The target is UPF0346 protein LAR_0745 from Limosilactobacillus reuteri subsp. reuteri.

Target sequence: MRMSFYQFLMTQRNPNSADEVQQFANNAFFDTTFPKHSEDFDEISHYLEENADYLPSMTIFDEAWQRYIDAMN

Starting binder: NPIEEAVKGLSAEELEEAIKEVKEAKLRINKVVRPLVKSGEGEELLYYIDILERIYSALISIIRTRKAELAAQ

Predicted starting complex, target first:
């Protein structure tokens, strides 16, 4: 069974990190409406655009997605 | 500093309206940019859009801080 993007993102949590992907993970942990089972880039991207006040720029999501794809290989 | 001075004169309703306007502008920019991310076009443009999104996010933060100050009075 493949890991969802949210499951991957939660492996990136690190409260003491300056890394923006890890900060994204820290904040997304508290986002109760995150589509936690999704593996679809477009679905997650659209959700974050509309709902993720904690995300300063969508480029952070794009980097997180690349790390997710790289980890799946 | 001029942004902090400008928001000091706004009512709670005006501050909430300003937050809505900045969020709408941020959303409109993302609707233009997200197809370019998928196609891999416009990498230099994406650099400048990243900066702009971060500026909008900082504006929202400043406005929310002022709104919270008013609520505490």
């Amino acid at each position: 069974m493949r890991m969802s993007f949210y499951q991957f993102l939660m492996t990136q949590r690190n409260p003491n990190s300056a890394d923006e992907v890890q900060q994204f993970a820290n904040n997304a942990f508290f986002d109760t409406t995150f589509p936690k089972h999704s593996e679809d880039f477009d679905e997650i991207s659209h959700y974050l655009e509309e709902n993720a006040d904690y995300l300063p720029s969508m480029t952070i999501f794009d980097e997180a997605w690349q790390r997710y794809i790289d980890a799946m290989n | 500093n001029p942004i902090e001075e400008a928001v000091k004169g706004l009512s709670a309703e005006e501050l909430e309206e300003a937050i809505k306007e900045v969020k709408e502008a941020k959303l409109r920019i993302n609707k233009v940019v997200r197809p370019l991310v998928k196609s891999g076009e416009g990498e230099e443009l994406l650099y400048y859009i990243d900066i702009l999104e971060r500026i909008y996010s900082a504006l929202i933060s400043i406005i929310r801080t002022r709104k919270a100050e008013l609520a505490a009075q």

All structures and outcomes here are computed predictions, and none has been measured in an experiment.

## Variant 1

The first variant is N30T+V33Y+E43P+R64K. In the starting binder, N30 rests against target E49, R64 forms a salt bridge with target D53, and V33 and E43 make no lasting contact.

Predicted binding is essentially unchanged, so the starting design remains the current lead. T30 and K64 keep the same partners, while Y33 only grazes target M58. Lysine preserves the positive charge facing target D53, which probably explains why that swap is tolerated.

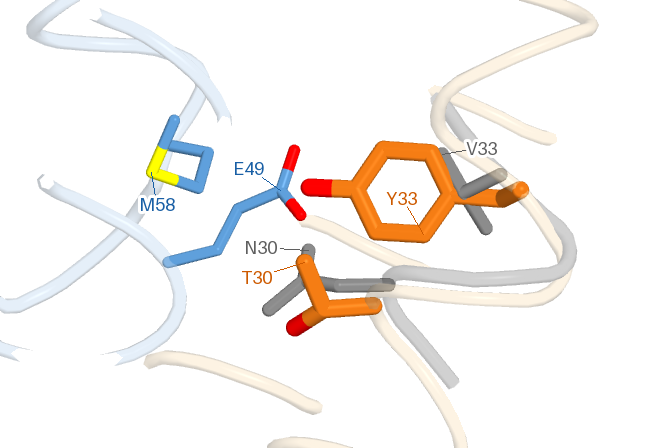
N30T and V33Y beside target E49 and M58, with old side chains in gray, new ones in orange and target residues in blue. Each close-up shows one of several predicted models, with close polar atoms joined by dashes; a bond that most other predictions lack is treated as absent in the text.

## Variant 2

G42S+E53D alters a loop glycine with no steady partner and shortens binder E53, which hydrogen-bonds from helix 3 to target S57 and the backbone of target M58.

The pair is predicted to be harmful. The aspartate keeps the backbone bond but loses the one to target S57, and binder N30 and R34 stop packing against target E49. Shorter reach is a plausible cause, though the loop swap may contribute.

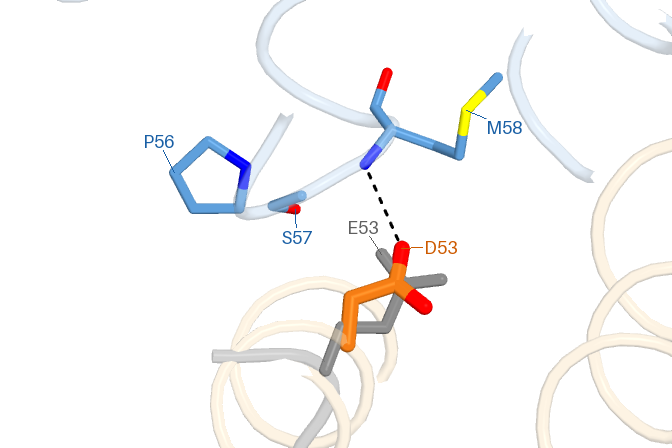
E53D with target P56, S57 and M58.

## Variant 3

R54Q removes the charge from a helix 3 arginine that pairs with target E20 and lies against target S57.

Predicted binding is sharply reduced, and the binder can no longer be placed reliably on the target. This single swap shows that the modelled complex depends on R54, probably because glutamine is shorter and cannot form the salt bridge.

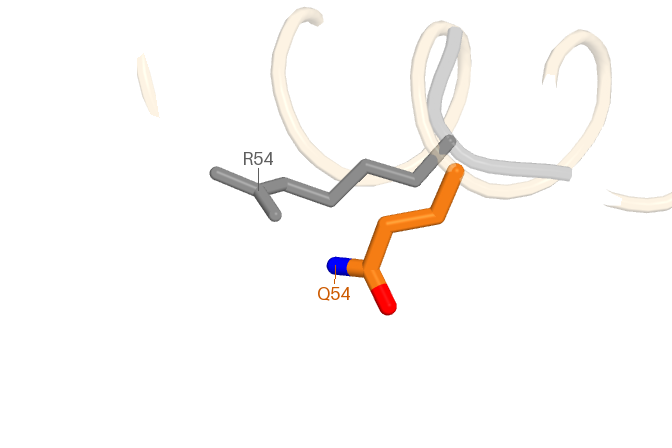
R54Q, with the old binder overlaid on the new pose and no target residue near enough to draw.

## Variant 4

N30A+R34H changes neighbors on helix 2. N30 touches target E49, while R34 forms salt bridges with target E49 and D62, hydrogen-bonds to target S45 and leans on target M58.

The predicted effect is strongly negative, leaving no dependable binding mode. Histidine is short and mostly neutral, so it is unlikely to replace arginine between acidic residues, although the alanine may share the blame.

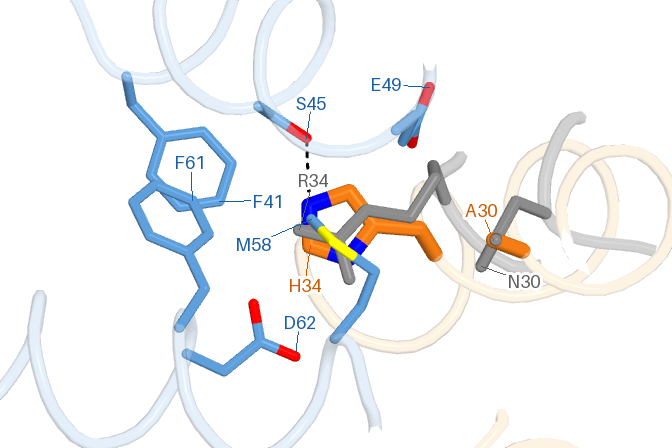
R34H and N30A with target F41, S45, E49, M58, F61 and D62.

## Variant 5

K26Q+R34I+E53D+R64H spans both contacting helices. Binder K26 brushes target L55 and P56, R34 pairs with target E49 and D62, E53 bonds to target S57 and M58, and R64 pairs with target D53.

The set is predicted to be very damaging, and the binder's position becomes uncertain. Stripping positive charge from a face that meets acidic residues is a likely reason, but no single swap can be held responsible.

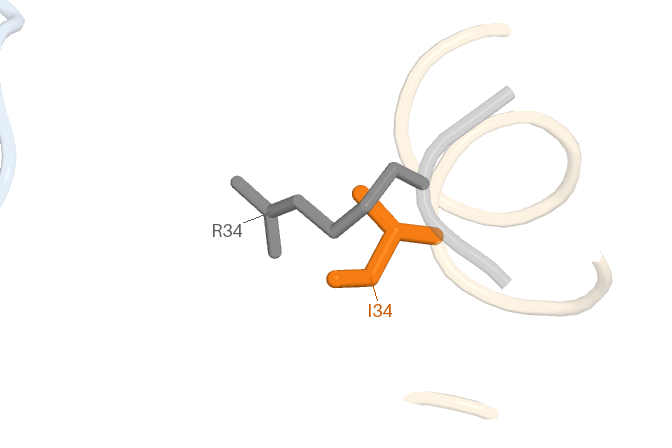
R34I, with the old binder superposed on the new pose and no target residue in range.

## Variant 6

V33Y+S39G replaces two helix 2 residues, neither in steady contact with the target.

Predicted binding is improved, and this becomes the current lead. Neither new residue gains a lasting partner. Elsewhere, binder K26 bonds to the backbone of target L55, N30 meets target M58 and K38 pairs with target D62, while R34 lets go of target S45 and E49. The helix may settle differently, but the contacts give no direct explanation.

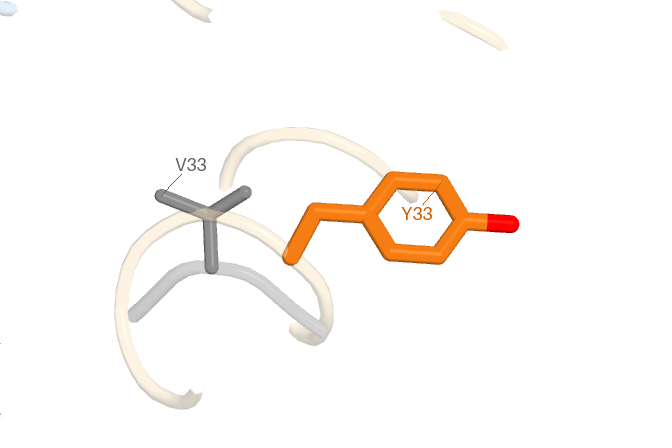
V33Y, with the old binder laid over the new pose and no target residue close enough to show.

## Variant 7

E53I+R54Q+S57V+R64L makes helix 3 much less polar. Binder E53 bonds to target S57 and M58, R54 pairs with target E20, binder S57 bonds to the backbone of target P56, and R64 pairs with target D53.

This variant is far inferior by the score and has no trustworthy docked arrangement. R54Q was already severely damaging alone, so the result says little about the hydrophobic swaps, except that they do not rescue it.

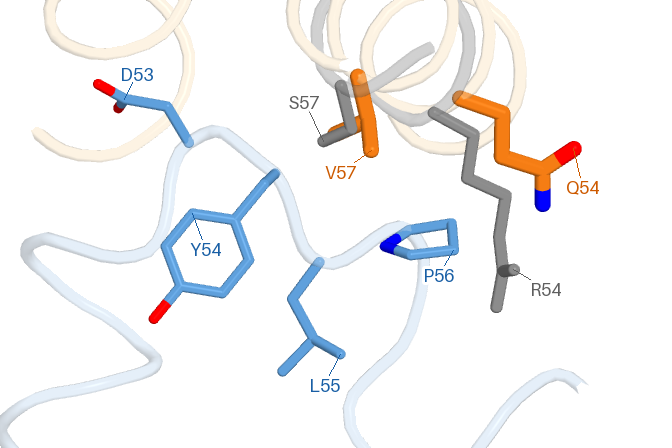
S57V and R54Q near target D53, Y54, L55 and P56, with the old binder overlaid on the new pose.

## Variant 8

K23R exchanges one basic residue for another on helix 2, where the lysine forms a salt bridge with target D53.

The swap is predicted to be helpful and joins the current lead. R23 keeps the bridge and binder I60 now rests against target D53 too, though K38 loses its link to target D62. Arginine's longer reach and broader charged group may suit this aspartate better.

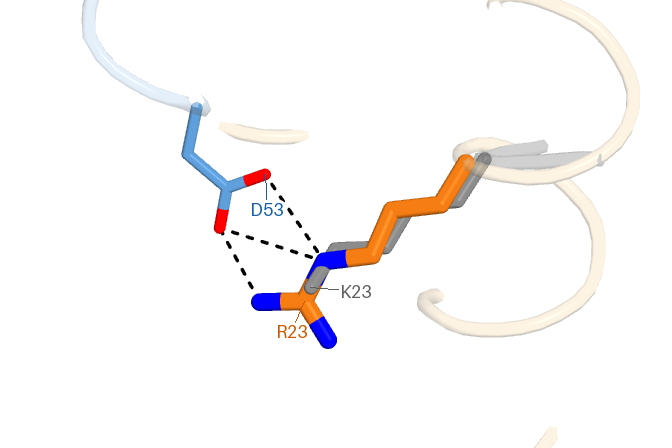
K23R with target D53.

## Variant 9

In I3V+L46I+E53M+R64K, the first two positions have no stable target contact. Binder E53 hydrogen-bonds to target S57 and the M58 backbone, and R64 at this stage only packs against target D53.

The predicted effect is positive, and all four swaps are carried forward. M53 trades the hydrogen bonds for packing against target S57 and M58, and K64 restores a salt bridge to target D53. Binder Y33 also settles onto target M58 and T59. Methionine may fill this space without the cost of burying a charge, but its contribution is not isolated.

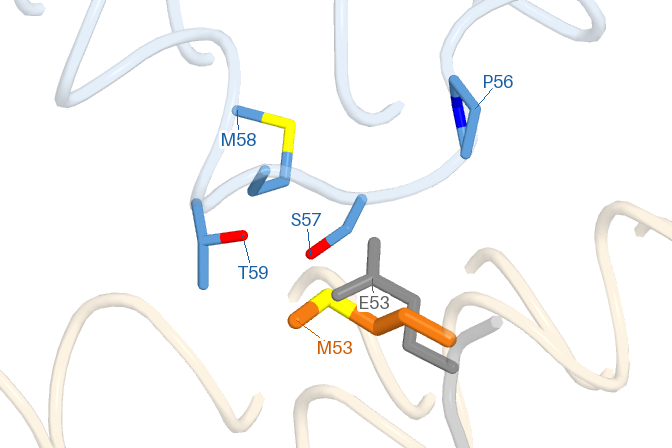
E53M with target P56, S57, M58 and T59.

## Variant 10

M53S+I60N puts polar residues in place of binder M53, which lies against target S57 and M58, and I60, which lies against target D53.

Predicted binding is reduced. S53 bonds to the backbone of target P56 but does not reach target M58, and N60 only skims target D53. Binder S57 also loses its bonds to the backbone of target L55 and P56. The new hydrogen bond apparently cannot repay these losses.

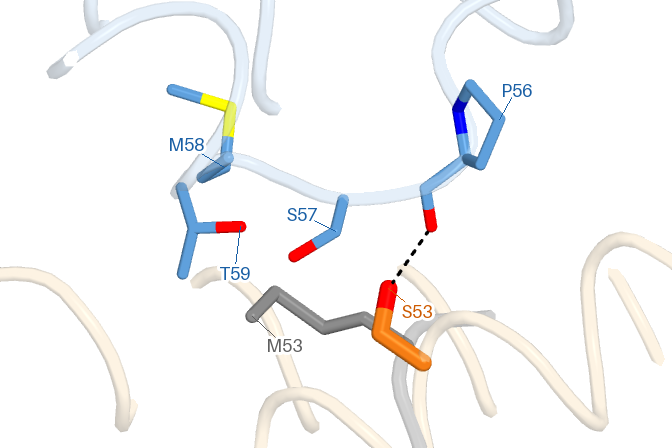
M53S with target P56, S57, M58 and T59.

## Variant 11

L27K introduces a positive charge on helix 2, where the leucine sits against target E50.

The swap is predicted to be highly damaging. K27 does form a salt bridge with target E50, and R34 regains one with target E49. However, binder K26 and N30 lose their bonds to the target backbone, and Y33 leaves target M58. Leucine may seat the helix in a way that lysine disturbs, so a nearby acid is not reason enough to add a base.

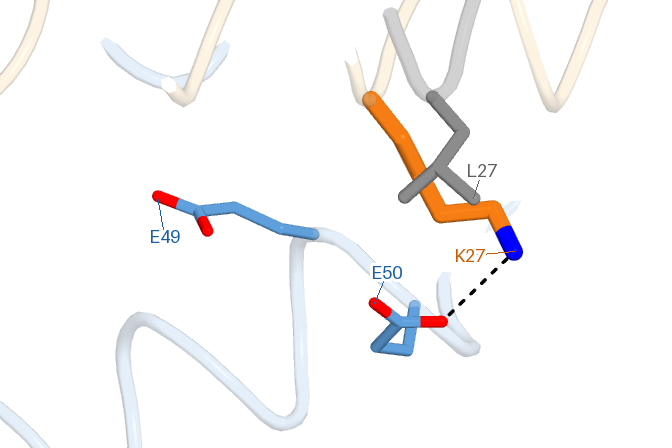
L27K with target E49 and E50.

## Variant 12

Next comes R23K+D50Y+R54Q+S61D. Binder R23 pairs with target D53, D50 hydrogen-bonds to target S57 and T59, R54 engages target E20, P56 and S57, and S61 has no regular partner.

Predicted binding falls steeply, with no well-defined complex. Losing R54 could account for this by itself, so the tolerance for a bulky ring at binder position 50 remains unknown.

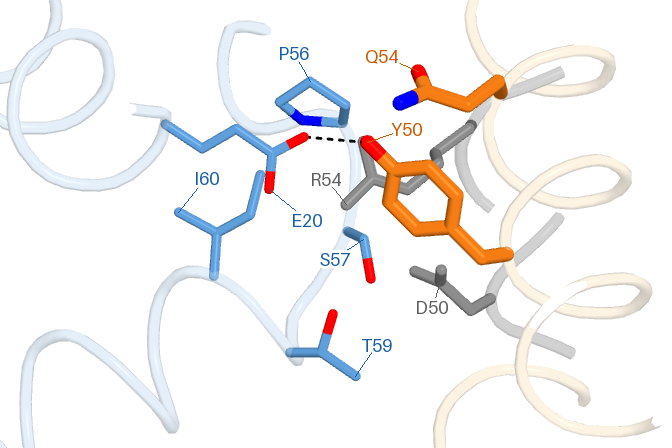
D50Y and R54Q with target E20, P56, S57, T59 and I60.

## Variant 13

L27R+R34F replaces the leucine beside target E50 and the arginine that now touches target F41, bonds to target S45 and pairs with target D62.

The combination is predicted to be very harmful, and no reliable placement emerges. Phenylalanine might pack against target F41 but cannot supply arginine's polar bonds, and R27 repeats the charge that fared badly as lysine. Either swap could be responsible.

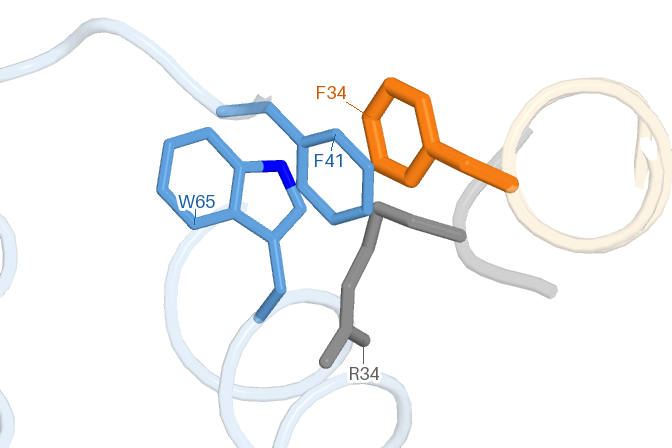
R34F near target F41 and W65, with the old binder superposed on the new pose.

## Variant 14

A25R+N30T+Y48R+M53E includes two binder positions, 25 and 48, without steady contacts. N30 bonds to the backbone of target E49 and touches target M58, while M53 covers target S57 and M58.

By the score, the variant is far inferior to the current lead. Binder E53 recovers its original hydrogen bonds, but T30 lacks the backbone bond and Y33 loses hold of target M58, T59 and D62. Returning a charge beside target M58 may unsettle the tyrosine, though the other swaps could matter too.

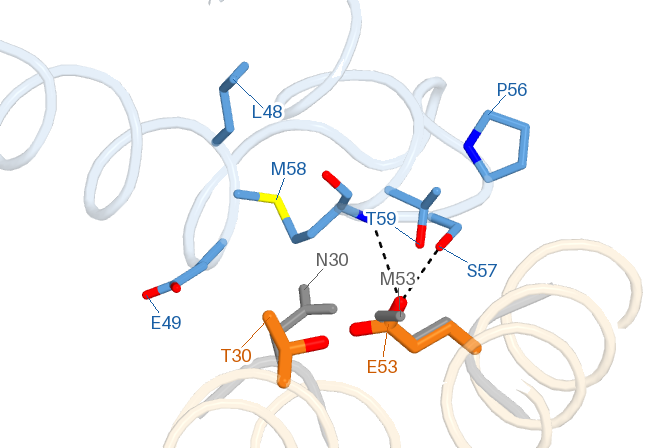
M53E and N30T with target L48, E49 and P56 through T59.

## Variant 15

N30S+P35V shortens the asparagine that contacts target E49 and M58 and replaces a helix 2 proline with no lasting target contact.

The pair is predicted to be advantageous and enters the current lead. S30 makes only glancing contact with target E49 and M58, V35 gains no partner, and L27 again packs against target E49. The contacts hardly explain the gain. Removing a proline, which interrupts helical hydrogen bonding, may steady helix 2.

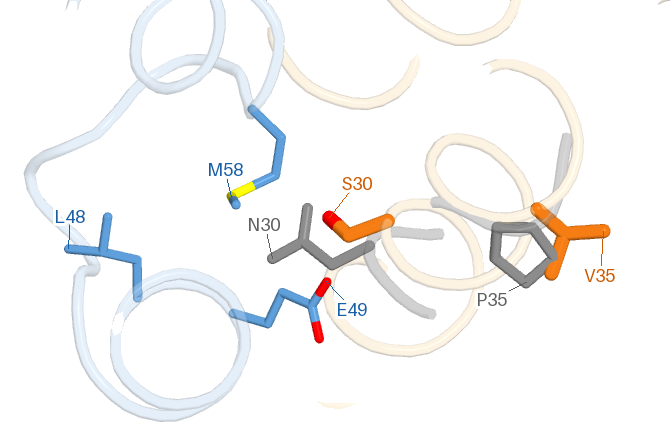
N30S and P35V with target L48, E49 and M58.

## Variant 16

Y33R+E41D+M53D+R54K changes a noncontacting loop residue, E41, along with interface positions. Binder Y33 lies over target M58, T59 and D62, M53 meets target S57 and M58, and R54 engages target E20, P56 and S57.

Predicted binding is greatly reduced, and the docking is unresolved. Keeping a positive charge at position 54 does not save this combination, but lysine cannot be judged separately when the packing residues at 33 and 53 also become charged.

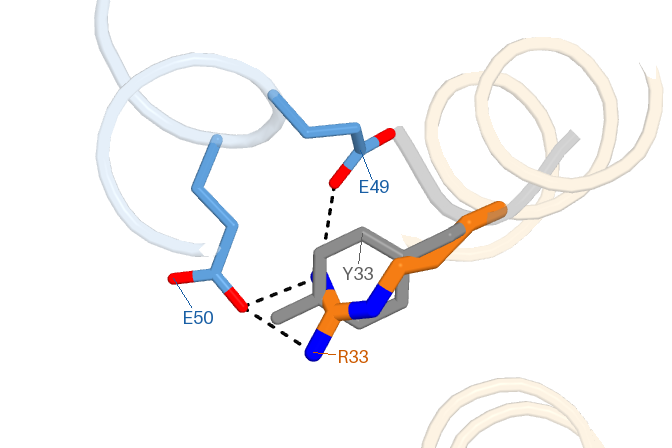
Y33R near target E49 and E50, with the old binder laid over the new pose.

## Variant 17

Y33R+M53D repeats part of that set with R54 intact. Both old residues pack against target M58, and Y33 also hydrogen-bonds to target D62.

The predicted effect is again strongly negative, although the binder can now be placed. R33 pairs with target D62 and bonds to target T59, and both new residues bond to the backbone of target M58. Meanwhile, K26 loses the backbone of target A52 and L55, and L27 leaves target E50. The surface around target M58 seems to prefer uncharged packing, even where polar bonds are available.

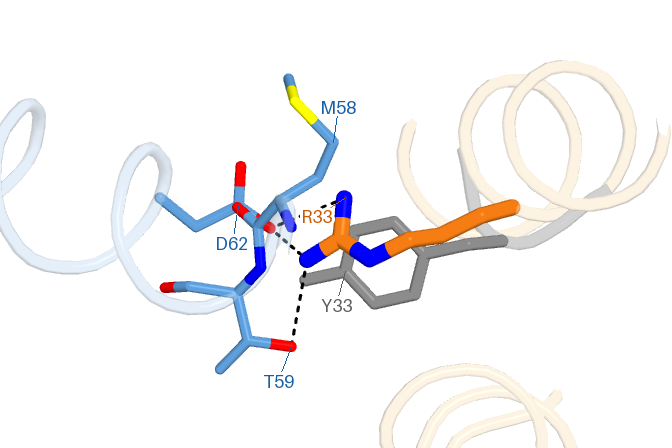
Y33R with target M58, T59 and D62.

## Variant 18

M53V+R54L places branched hydrophobic residues side by side on helix 3. M53 touches target S57 and M58, and R54 pairs with target E20 while lying along target P56 and S57.

The swaps are predicted to be severely harmful, leaving the binding geometry in doubt. Like glutamine, leucine cannot form the salt bridge, and valine may be too short to replace methionine.

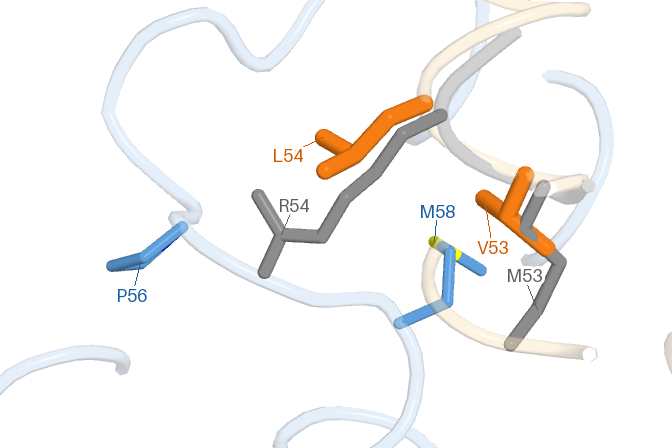
R54L and M53V near target P56 and M58, with the old binder overlaid on the new pose.

## Variant 19

Y33G+I60K removes the ring that covers target M58, T59 and D62 and puts lysine in place of the isoleucine against target D53.

Predicted binding drops far below that of the current lead, and no convincing complex forms. Glycine gives up the packing and may loosen helix 2. Any attraction between K60 and target D53 apparently fails to compensate, and that swap may itself be harmful.

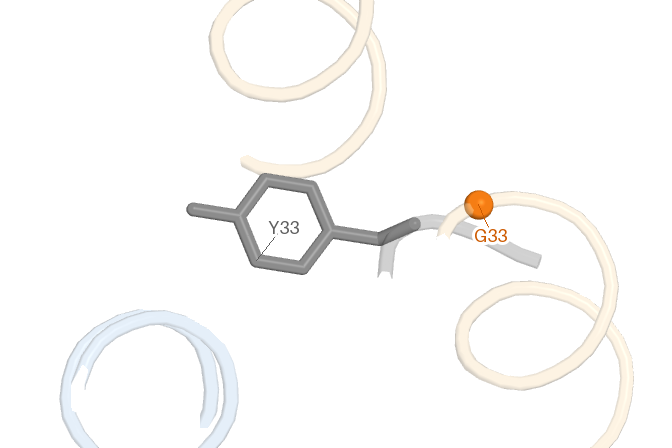
Y33G, with the old binder superposed on the new pose and no target residue near enough to draw.

## What the target wants

The best design is variant 15, which is far superior to the start by the score and has a confidently predicted interface. It carries I3V+K23R+N30S+V33Y+P35V+S39G+L46I+E53M+R64K.

Final binder: NPVEEAVKGLSAEELEEAIKEVREAKLRISKVYRVLVKGGEGEELIYYIDILMRIYSALISIIKTRKAELAAQ

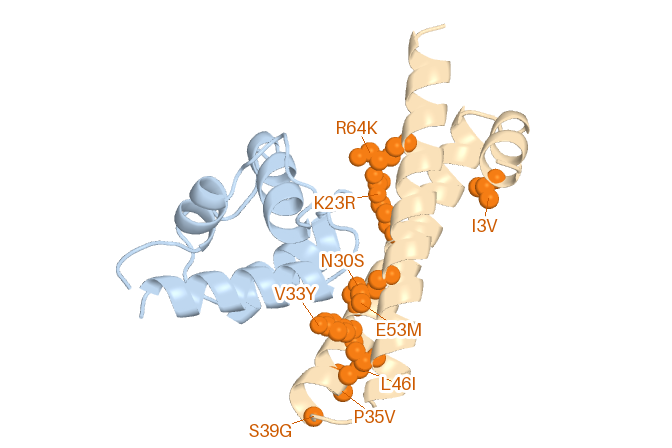
The final complex, with the target in pale blue, the binder in pale orange and side chains that differ from the start as orange spheres.

The predictions favor a binder whose helices 2 and 3 pack against target P56 through T59, with basic residues reaching the surrounding acids. Arginine at 54, facing target E20, has direct support from a single swap, and every variant that replaces it loses a reliable binding mode. Replacing R34, which meets target F41 and D62, has the same result, though it is only tested alongside other swaps. Target D53 is best served by arginine at 23, with lysine or arginine at 64, while binder K38 pairs with target D42.

For packing, the predictions favor sizeable uncharged side chains: tyrosine at 33 and methionine at 53 around target M58, leucine at 27 against target E49 and E50, and isoleucine at 60 against target D53. Of these, only position 27 is tested alone. Binder K26 and S57 add hydrogen bonds to the target backbone, and binder D50 bonds to target S57 and T59, so these polar groups are sensible to keep. Position 30 can be as small as serine, at least alongside P35V.

The predictions argue against removing the arginines at 34 and 54, shrinking the residues at 33 and 53, and trading packing residues for charged ones. Even on this acidic surface, a new salt bridge can come with much weaker predicted binding.